# Fitting a nanobody to an anti-sigma F factor antagonist

A valine on one of the target's helices stood out in the starting model, with residues from both CDR1 and CDR3 of the nanobody gathered around it. The target was the anti-sigma F factor antagonist from Thermoanaerobacteraceae. All structures and binding outcomes here came from a predictive model, and nothing was measured at the bench.

Target sequence: MGAKFSKKDSTLVVKIEGELDHHEAERVKRAIDEEYEKKSCKNMIFELKNLTFMDSSGIGVIIGRYKKVKNNGGKVAIVNANQHLKKVIEVSGLLRIIKCYNSLEEAIKDM

Starting nanobody: QVQLVESGGGLVQPGRSLRLSCAASGYPVSILFMAWYRQAPGKQRELVASINVVDETNYADSVKGRFTISRDNGKNTVYLQMNSLKPEDTAVYYCNVVSINYWGQGTQVTVSS

Predicted structure:
């Protein structure tokens, strides 16, 4: 389906559900960018609890948002990725720049 | 699964240039944290250059200003442009996917007058 949004303090929480692949990537990235700007957020958390699949296009969406948030002085985190998604994230080297947490509460604490 | 093939090594005179290539398959280089290492005879393998998933680069002090790491997403290849080569640059150069510690076979670079 795409992305749903909530805000906690200055952090945009981006809930991505279903599959994030080459079919969805451009639409999801535009939706995230619009919401991040509209709500004047600093940080971003990707909530992946209900994300079942992600390919290199999905990794690219996360990378692009990391660059945007970092240029704005904010931090990025990922929460609730399943084991399959953690493997995809690990191979990509994202863990060298973005920390993964097992809960939203833990990620918010470090924001 | 990732596969890496290095090429572009050879024998060159000091002051000349070489471009090393690391052709990848299995994953797009656009989402990989890639590095070049080198190992001279009798020495430990050392980091030469790296490029992370957001194109931030890092270089060993001994090569700064002379070497440039880059990627070409269209060819799924990472490059090491080596300018102003010195005899001290003589080594086997290895391409590496940092996140999973996966290595290519290496390509020999020899800088000799």
């Amino acid at each position: 389906m795409g992305a749903k949004f909530s805000k906690k303090d200055s952090t945009l929480v981006v809930k991505i559900e279903g599959e994030l692949d080459h079919h969805e990537a451009e639409r999801v990235k535009r939706a995230i960018d619009e919401e991040y700007e509209k709500k004047s957020c600093k940080n971003m958390i990707f909530e992946l609890k209900n994300l079942t699949f992600m390919d290199s296009s999905g990794i690219g969406v996360i990378i692009g948002r990391y660059k945007k948030v970092k240029n704005n002085g904010g931090k990025v985190a990922i929460v609730n990725a399943n084991q399959h998604l953690k493997k995809v994230i690990e191979v990509s080297g994202l863990l060298r720049i973005i920390k993964c947490y097992n809960s939203l509460e833990e990620a918010i604490k470090d924001m | 699964q990732v596969q890496l093939v290095e090429s572009g090594g050879g024998l060159v005179q000091p002051g000349r240039s070489l471009r090393l290539s690391c052709a990848a398959s299995g994953y797009p280089v656009s989402i990989l944290f890639m590095a070049w290492y080198r190992q001279a005879p009798g020495k430990q393998r050392e980091l030469v250059a790296s490029i992370n998933v957001v194109d931030e680069t890092n270089y060993a002090d001994s090569v700064k200003g002379r070497f440039t790491i880059s990627r070409d997403n269209g060819k799924n290849t990472v490059y090491l442009q080596m300018n102003s080569l010195k005899p001290e640059d003589t080594a086997v150069y290895y391409c590496n996917v940092v996140s999973i510690n996966y290595w290519g076979q290496g390509t020999q670079v020899t800088v000799s007058s």

Numbering ran sequentially along each chain, without an antibody scheme, making that valine target V91. Binder Y27, L32 and I100 lay against it, and binder S99 hydrogen-bonded to its backbone. Binder I31 covered target S56, I59, I63 and S92, while binder E56 formed a salt bridge with target K70. Each candidate was built from, and compared with, the best design so far, called the reference.

## P28→H/S99→Q

Binder P28, in CDR1, rested on target S56, and S99, in CDR3, supplied the hydrogen bond to target V91. Replacing them with histidine and glutamine was predicted to weaken binding greatly. The candidate could not be placed reliably on the target. Both new side chains were larger and may have crowded the interface, but their effects could not be separated.

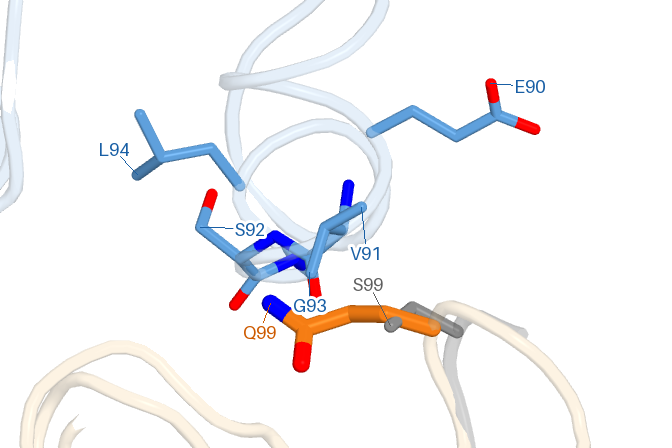
S99→Q laid onto the reference pose near target E90, V91 and S92, with the old side chain gray, the new one orange and target residues blue. Throughout, dashed lines are the polar contacts of just the one model drawn; only those that persist from model to model count as bonds in the text.

## S99→K

Here binder S99 alone changed, trading the hydroxyl that bonded to the backbone of target V91 for a lysine. The candidate ranked worse, and its pose was uncertain. Loss of the short hydrogen bond was a plausible cause, as was bringing a positive charge near target R96.

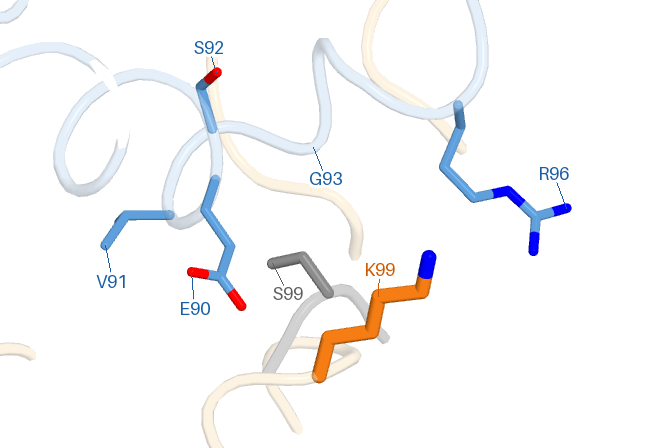
S99→K beside target E90, V91 and R96.

## F33→Y/I100→F

Binder F33, in CDR1, lay against target R96 and gained a hydroxyl, while I100, in CDR3, touched target V91 and became aromatic. Together the edits were predicted to be deleterious. No dependable pose emerged. Added bulk may have fitted poorly at either position.

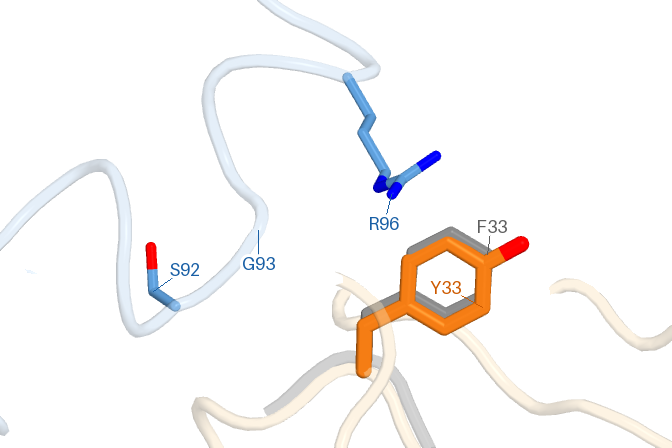
F33→Y with target S92, G93 and R96.

## Y27→A

The ring of binder Y27, in CDR1, leaned on target V91. Cutting it back to alanine was expected to reduce affinity. The model no longer settled on an arrangement, perhaps because a methyl group could not cover the valine as the ring had.

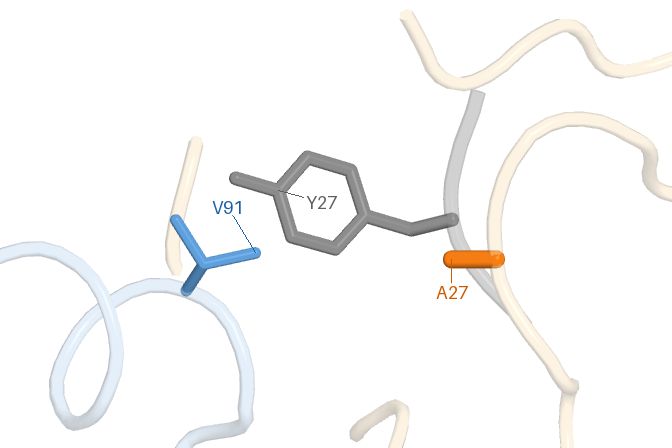
Y27→A next to target V91.

## Y27→K

Lysine next replaced the same binder tyrosine, putting a flexible, charged chain where the ring met target V91. This candidate ranked far worse and gave no trustworthy contacts. Lysine had the reach, but presumably lacked the broad nonpolar face that suits a valine.

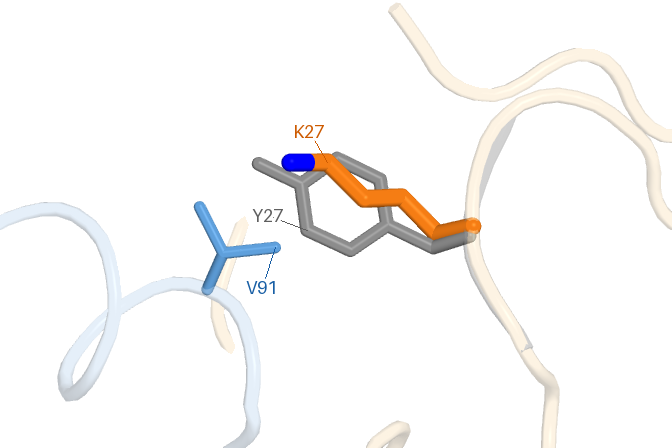
Y27→K laid onto the reference pose at target V91.

## P28→G

Binder P28, which contacted target S56, became glycine. The prediction was for weaker binding, with the pose unresolved. Proline restricts a backbone and glycine frees it, so the edit may have loosened CDR1 as well as removing a contact.

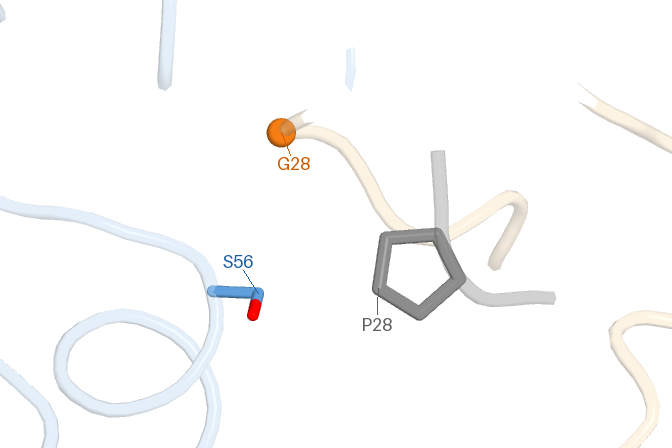
P28→G laid onto the reference pose at target S56.

## Y27→F

This edit removed only the hydroxyl from binder Y27, the neighbor of target V91. It was predicted to be neutral, and the reference kept its tyrosine. Phenylalanine still lay against the valine, suggesting that the ring did the useful work and the hydroxyl added little.

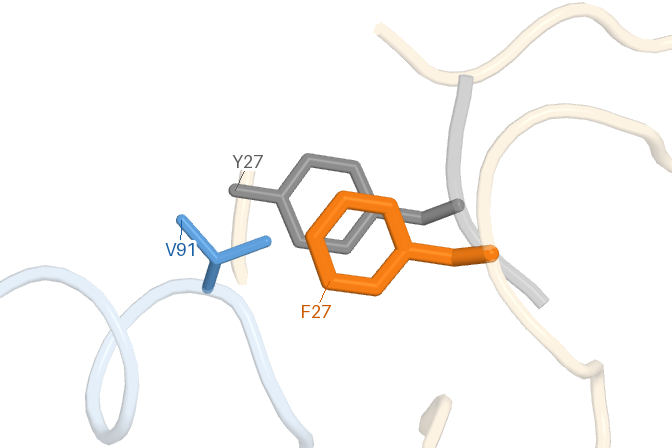
Y27→F alongside target V91.

## Y27→T/P28→E

Two adjacent CDR1 residues changed together: Y27, on target V91, became threonine, and P28, on target S56, became glutamate. A large loss of affinity was expected. The model offered no reliable interface. The pair removed both the aromatic ring and the proline's restraint, and either loss could have contributed.

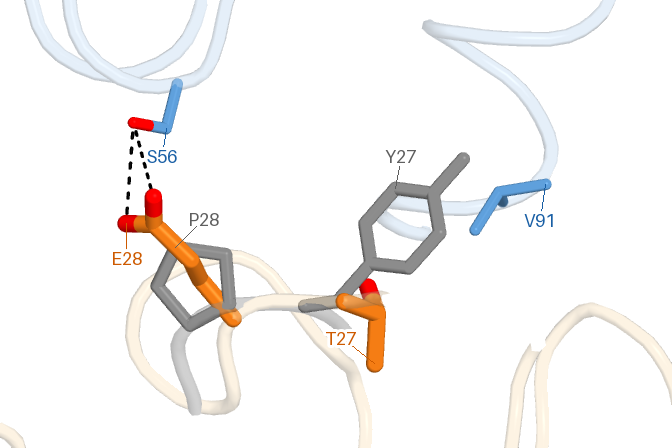
Y27→T/P28→E with target S56 and V91.

## Y27→H

Histidine put a smaller, more polar ring where binder Y27 touched target V91. The edit was predicted to weaken binding, and it left the nanobody's placement in doubt. Set beside the phenylalanine result, this suggested that the position needed a large hydrophobic surface, and that aromaticity alone was insufficient.

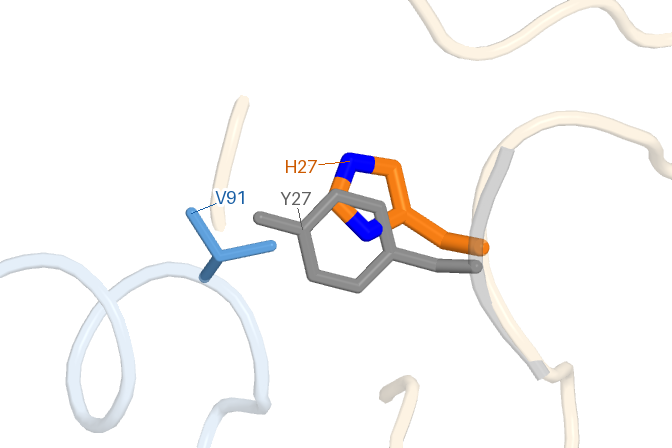
Y27→H near target V91.

## V53→Y

Binder V53, in CDR2, sat against target I63 and I97. With tyrosine in its place, the candidate ranked far worse. Its contacts could not be read with confidence, but a long phenolic side chain was probably too much for a spot where a compact valine had met two isoleucines.

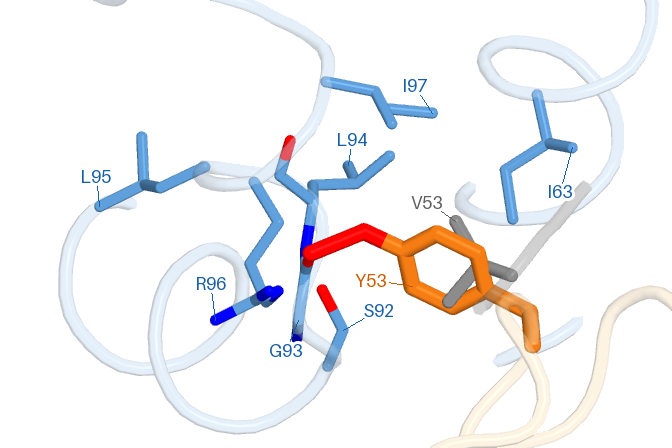
V53→Y among target I63, S92, R96 and I97.

## V54→T

Binder V54, also in CDR2, touched target Y66 and K67. Threonine kept its branched shape while exchanging a methyl for a hydroxyl. The edit was predicted to strengthen binding greatly, and this candidate replaced the starting design as the reference.

The pose shifted, bringing T54 onto target I63. Binder F33 gained a backbone-to-backbone hydrogen bond with target V91 and a contact with target G93. Binder V53 left target I63 and I97 and picked up target S56, while binder I31 lost target S92. The benefit probably came from this reseating, although the contacts did not explain why threonine prompted it.

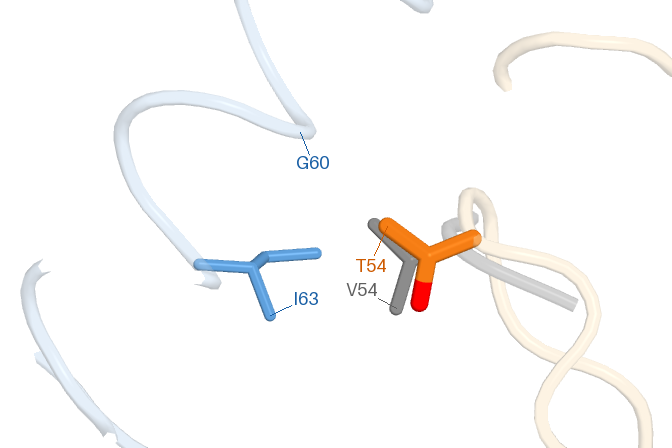
V54→T near target G60 and I63, with the earlier binder laid onto this candidate's pose.

## Y27→E/F33→L

In the new reference, binder Y27 lay against target K87 and V91. Binder F33 covered target S92, G93 and R96, besides making its backbone bond. Changing them to glutamate and leucine was expected to reduce affinity.

E27 formed a salt bridge with target K87 but lost the valine. L33 kept the backbone bond and target S92 and G93, but no longer reached target R96. The new charge pair apparently did not repay the lost packing, though neither edit was tested alone.

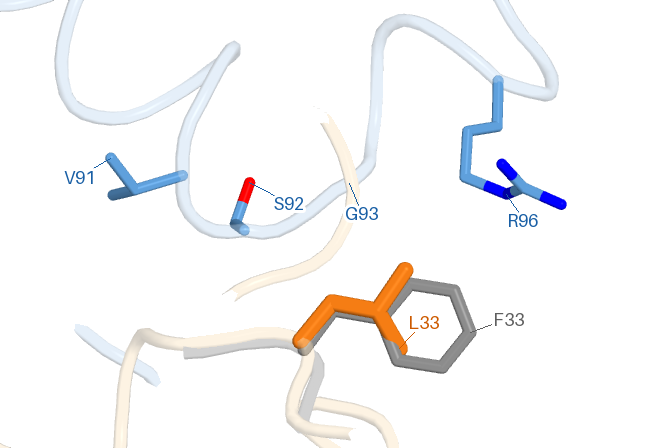
F33→L with target V91, S92, G93 and R96.

## F33→G/I100→D

Glycine removed the ring that binder F33 spread over target S92, G93 and R96, and aspartate replaced binder I100, which now only grazed target V91. The combination was predicted to be strongly deleterious, with no well-defined pose. Stripping the ring and loosening a hydrogen-bonded backbone seemed a likely cost, but a charge near the valine could also have hurt.

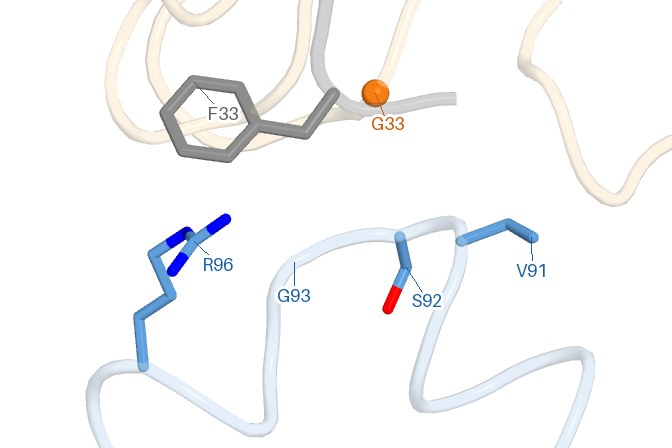
F33→G beside target V91, S92, G93 and R96.

## I31→Y/V53→L

Binder I31, in CDR1, contacted target D55, S56, I59 and V88, and binder V53 shared that patch, touching target S56, I59 and S92. Enlarging them to tyrosine and leucine gave a candidate that ranked far worse. It could not be seated with any certainty. One or both side chains may have overfilled the space around target I59.

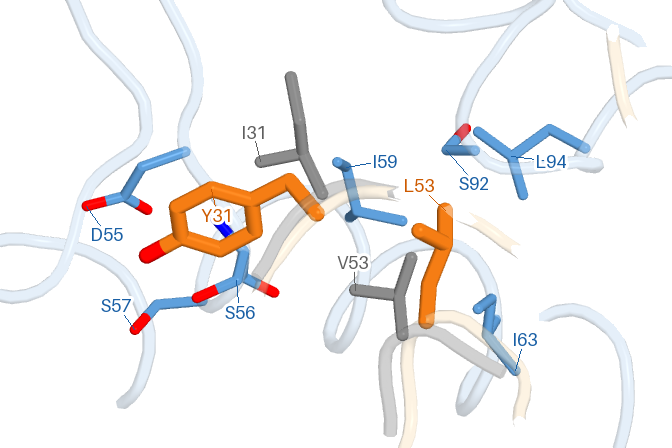
I31→Y/V53→L laid onto the reference pose near target D55, S56, I59 and S92.

## Y27→H in the T54 background

Histidine was tried again at binder Y27, whose ring now touched both target K87 and V91. Predicted binding weakened sharply, and again no reliable pose was found. The shifted interface seemed no more tolerant of a small polar ring than the original had been.

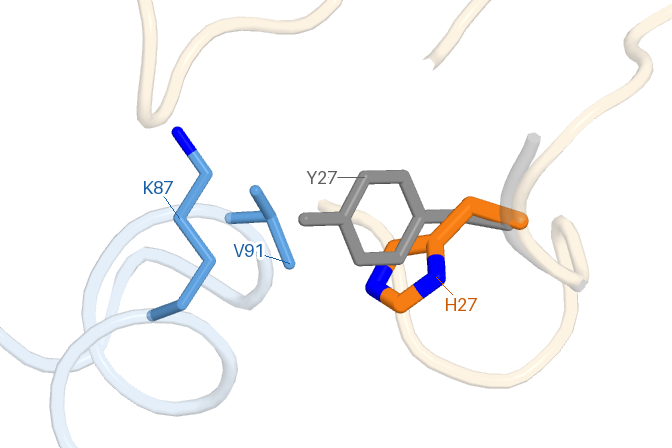
Y27→H laid onto the reference pose at target K87 and V91.

## S99→D/I100→V

In CDR3, S99 now hydrogen-bonded to the backbone of target E90, and I100 made only glancing contact with target V91. Replacing them with aspartate and valine was expected to enhance affinity, and both edits were carried forward.

D99 formed a salt bridge with target R96, while V100 had no consistent contact with the target. Pairing a carboxylate with the arginine was an appealing explanation, and it agreed with lysine's poorer showing here in the earlier pose. Still, no candidate separated the two edits.

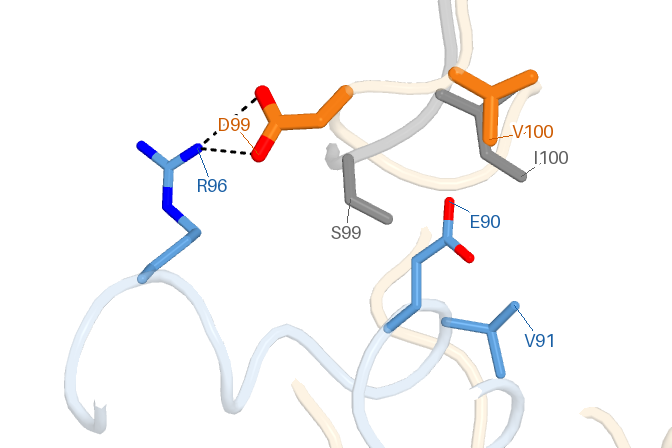
S99→D/I100→V with target E90, V91 and R96.

## The resulting nanobody: V54→T/S99→D/I100→V

The best design carried these three edits and ranked far better than the start, with moderate confidence in its predicted interface.

Final sequence: QVQLVESGGGLVQPGRSLRLSCAASGYPVSILFMAWYRQAPGKQRELVASINVTDETNYADSVKGRFTISRDNGKNTVYLQMNSLKPEDTAVYYCNVVDVNYWGQGTQVTVSS

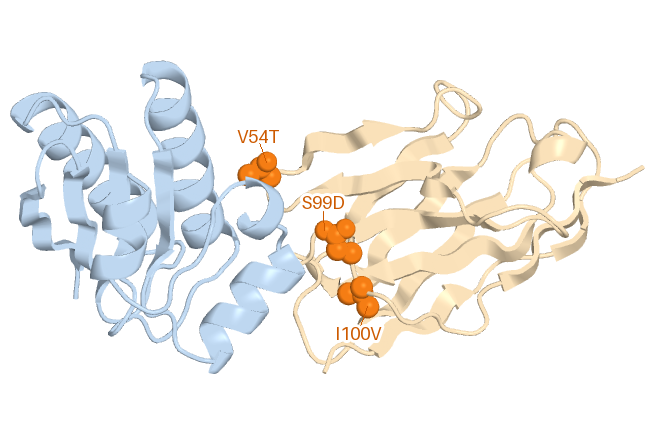
The whole final complex, with the target pale blue, the binder pale orange and the side chains changed by V54→T/S99→D/I100→V as orange spheres.

## What the predictions favored

The target favored nonpolar cover for its V91, supplied in the final model by binder L32 and V97, and a backbone hydrogen bond to that valine from binder F33. Phenylalanine at binder position 33 also covered target S92, G93 and R96, though its replacements were tested only alongside other edits. Binder position 27, finally resting on target K87, did best with a large ring, either tyrosine or, in the starting pose, phenylalanine. Proline was preferred to glycine at binder position 28.

Around target S56 and I59, the predictions favored keeping the compact, branched I31 and V53 of the binder. Threonine was preferred at binder position 54, apparently for the pose it encouraged, since it was not among the final contacts. Binder E56 and D99 supplied acidic partners for target K67 and R96, respectively.

The predictions argued against small, polar or charged replacements for binder Y27, extra bulk at binder position 53, and lysine at binder position 99. A new salt bridge accompanied a predicted gain when little packing was given up, and a predicted loss when aromatic contacts were sacrificed.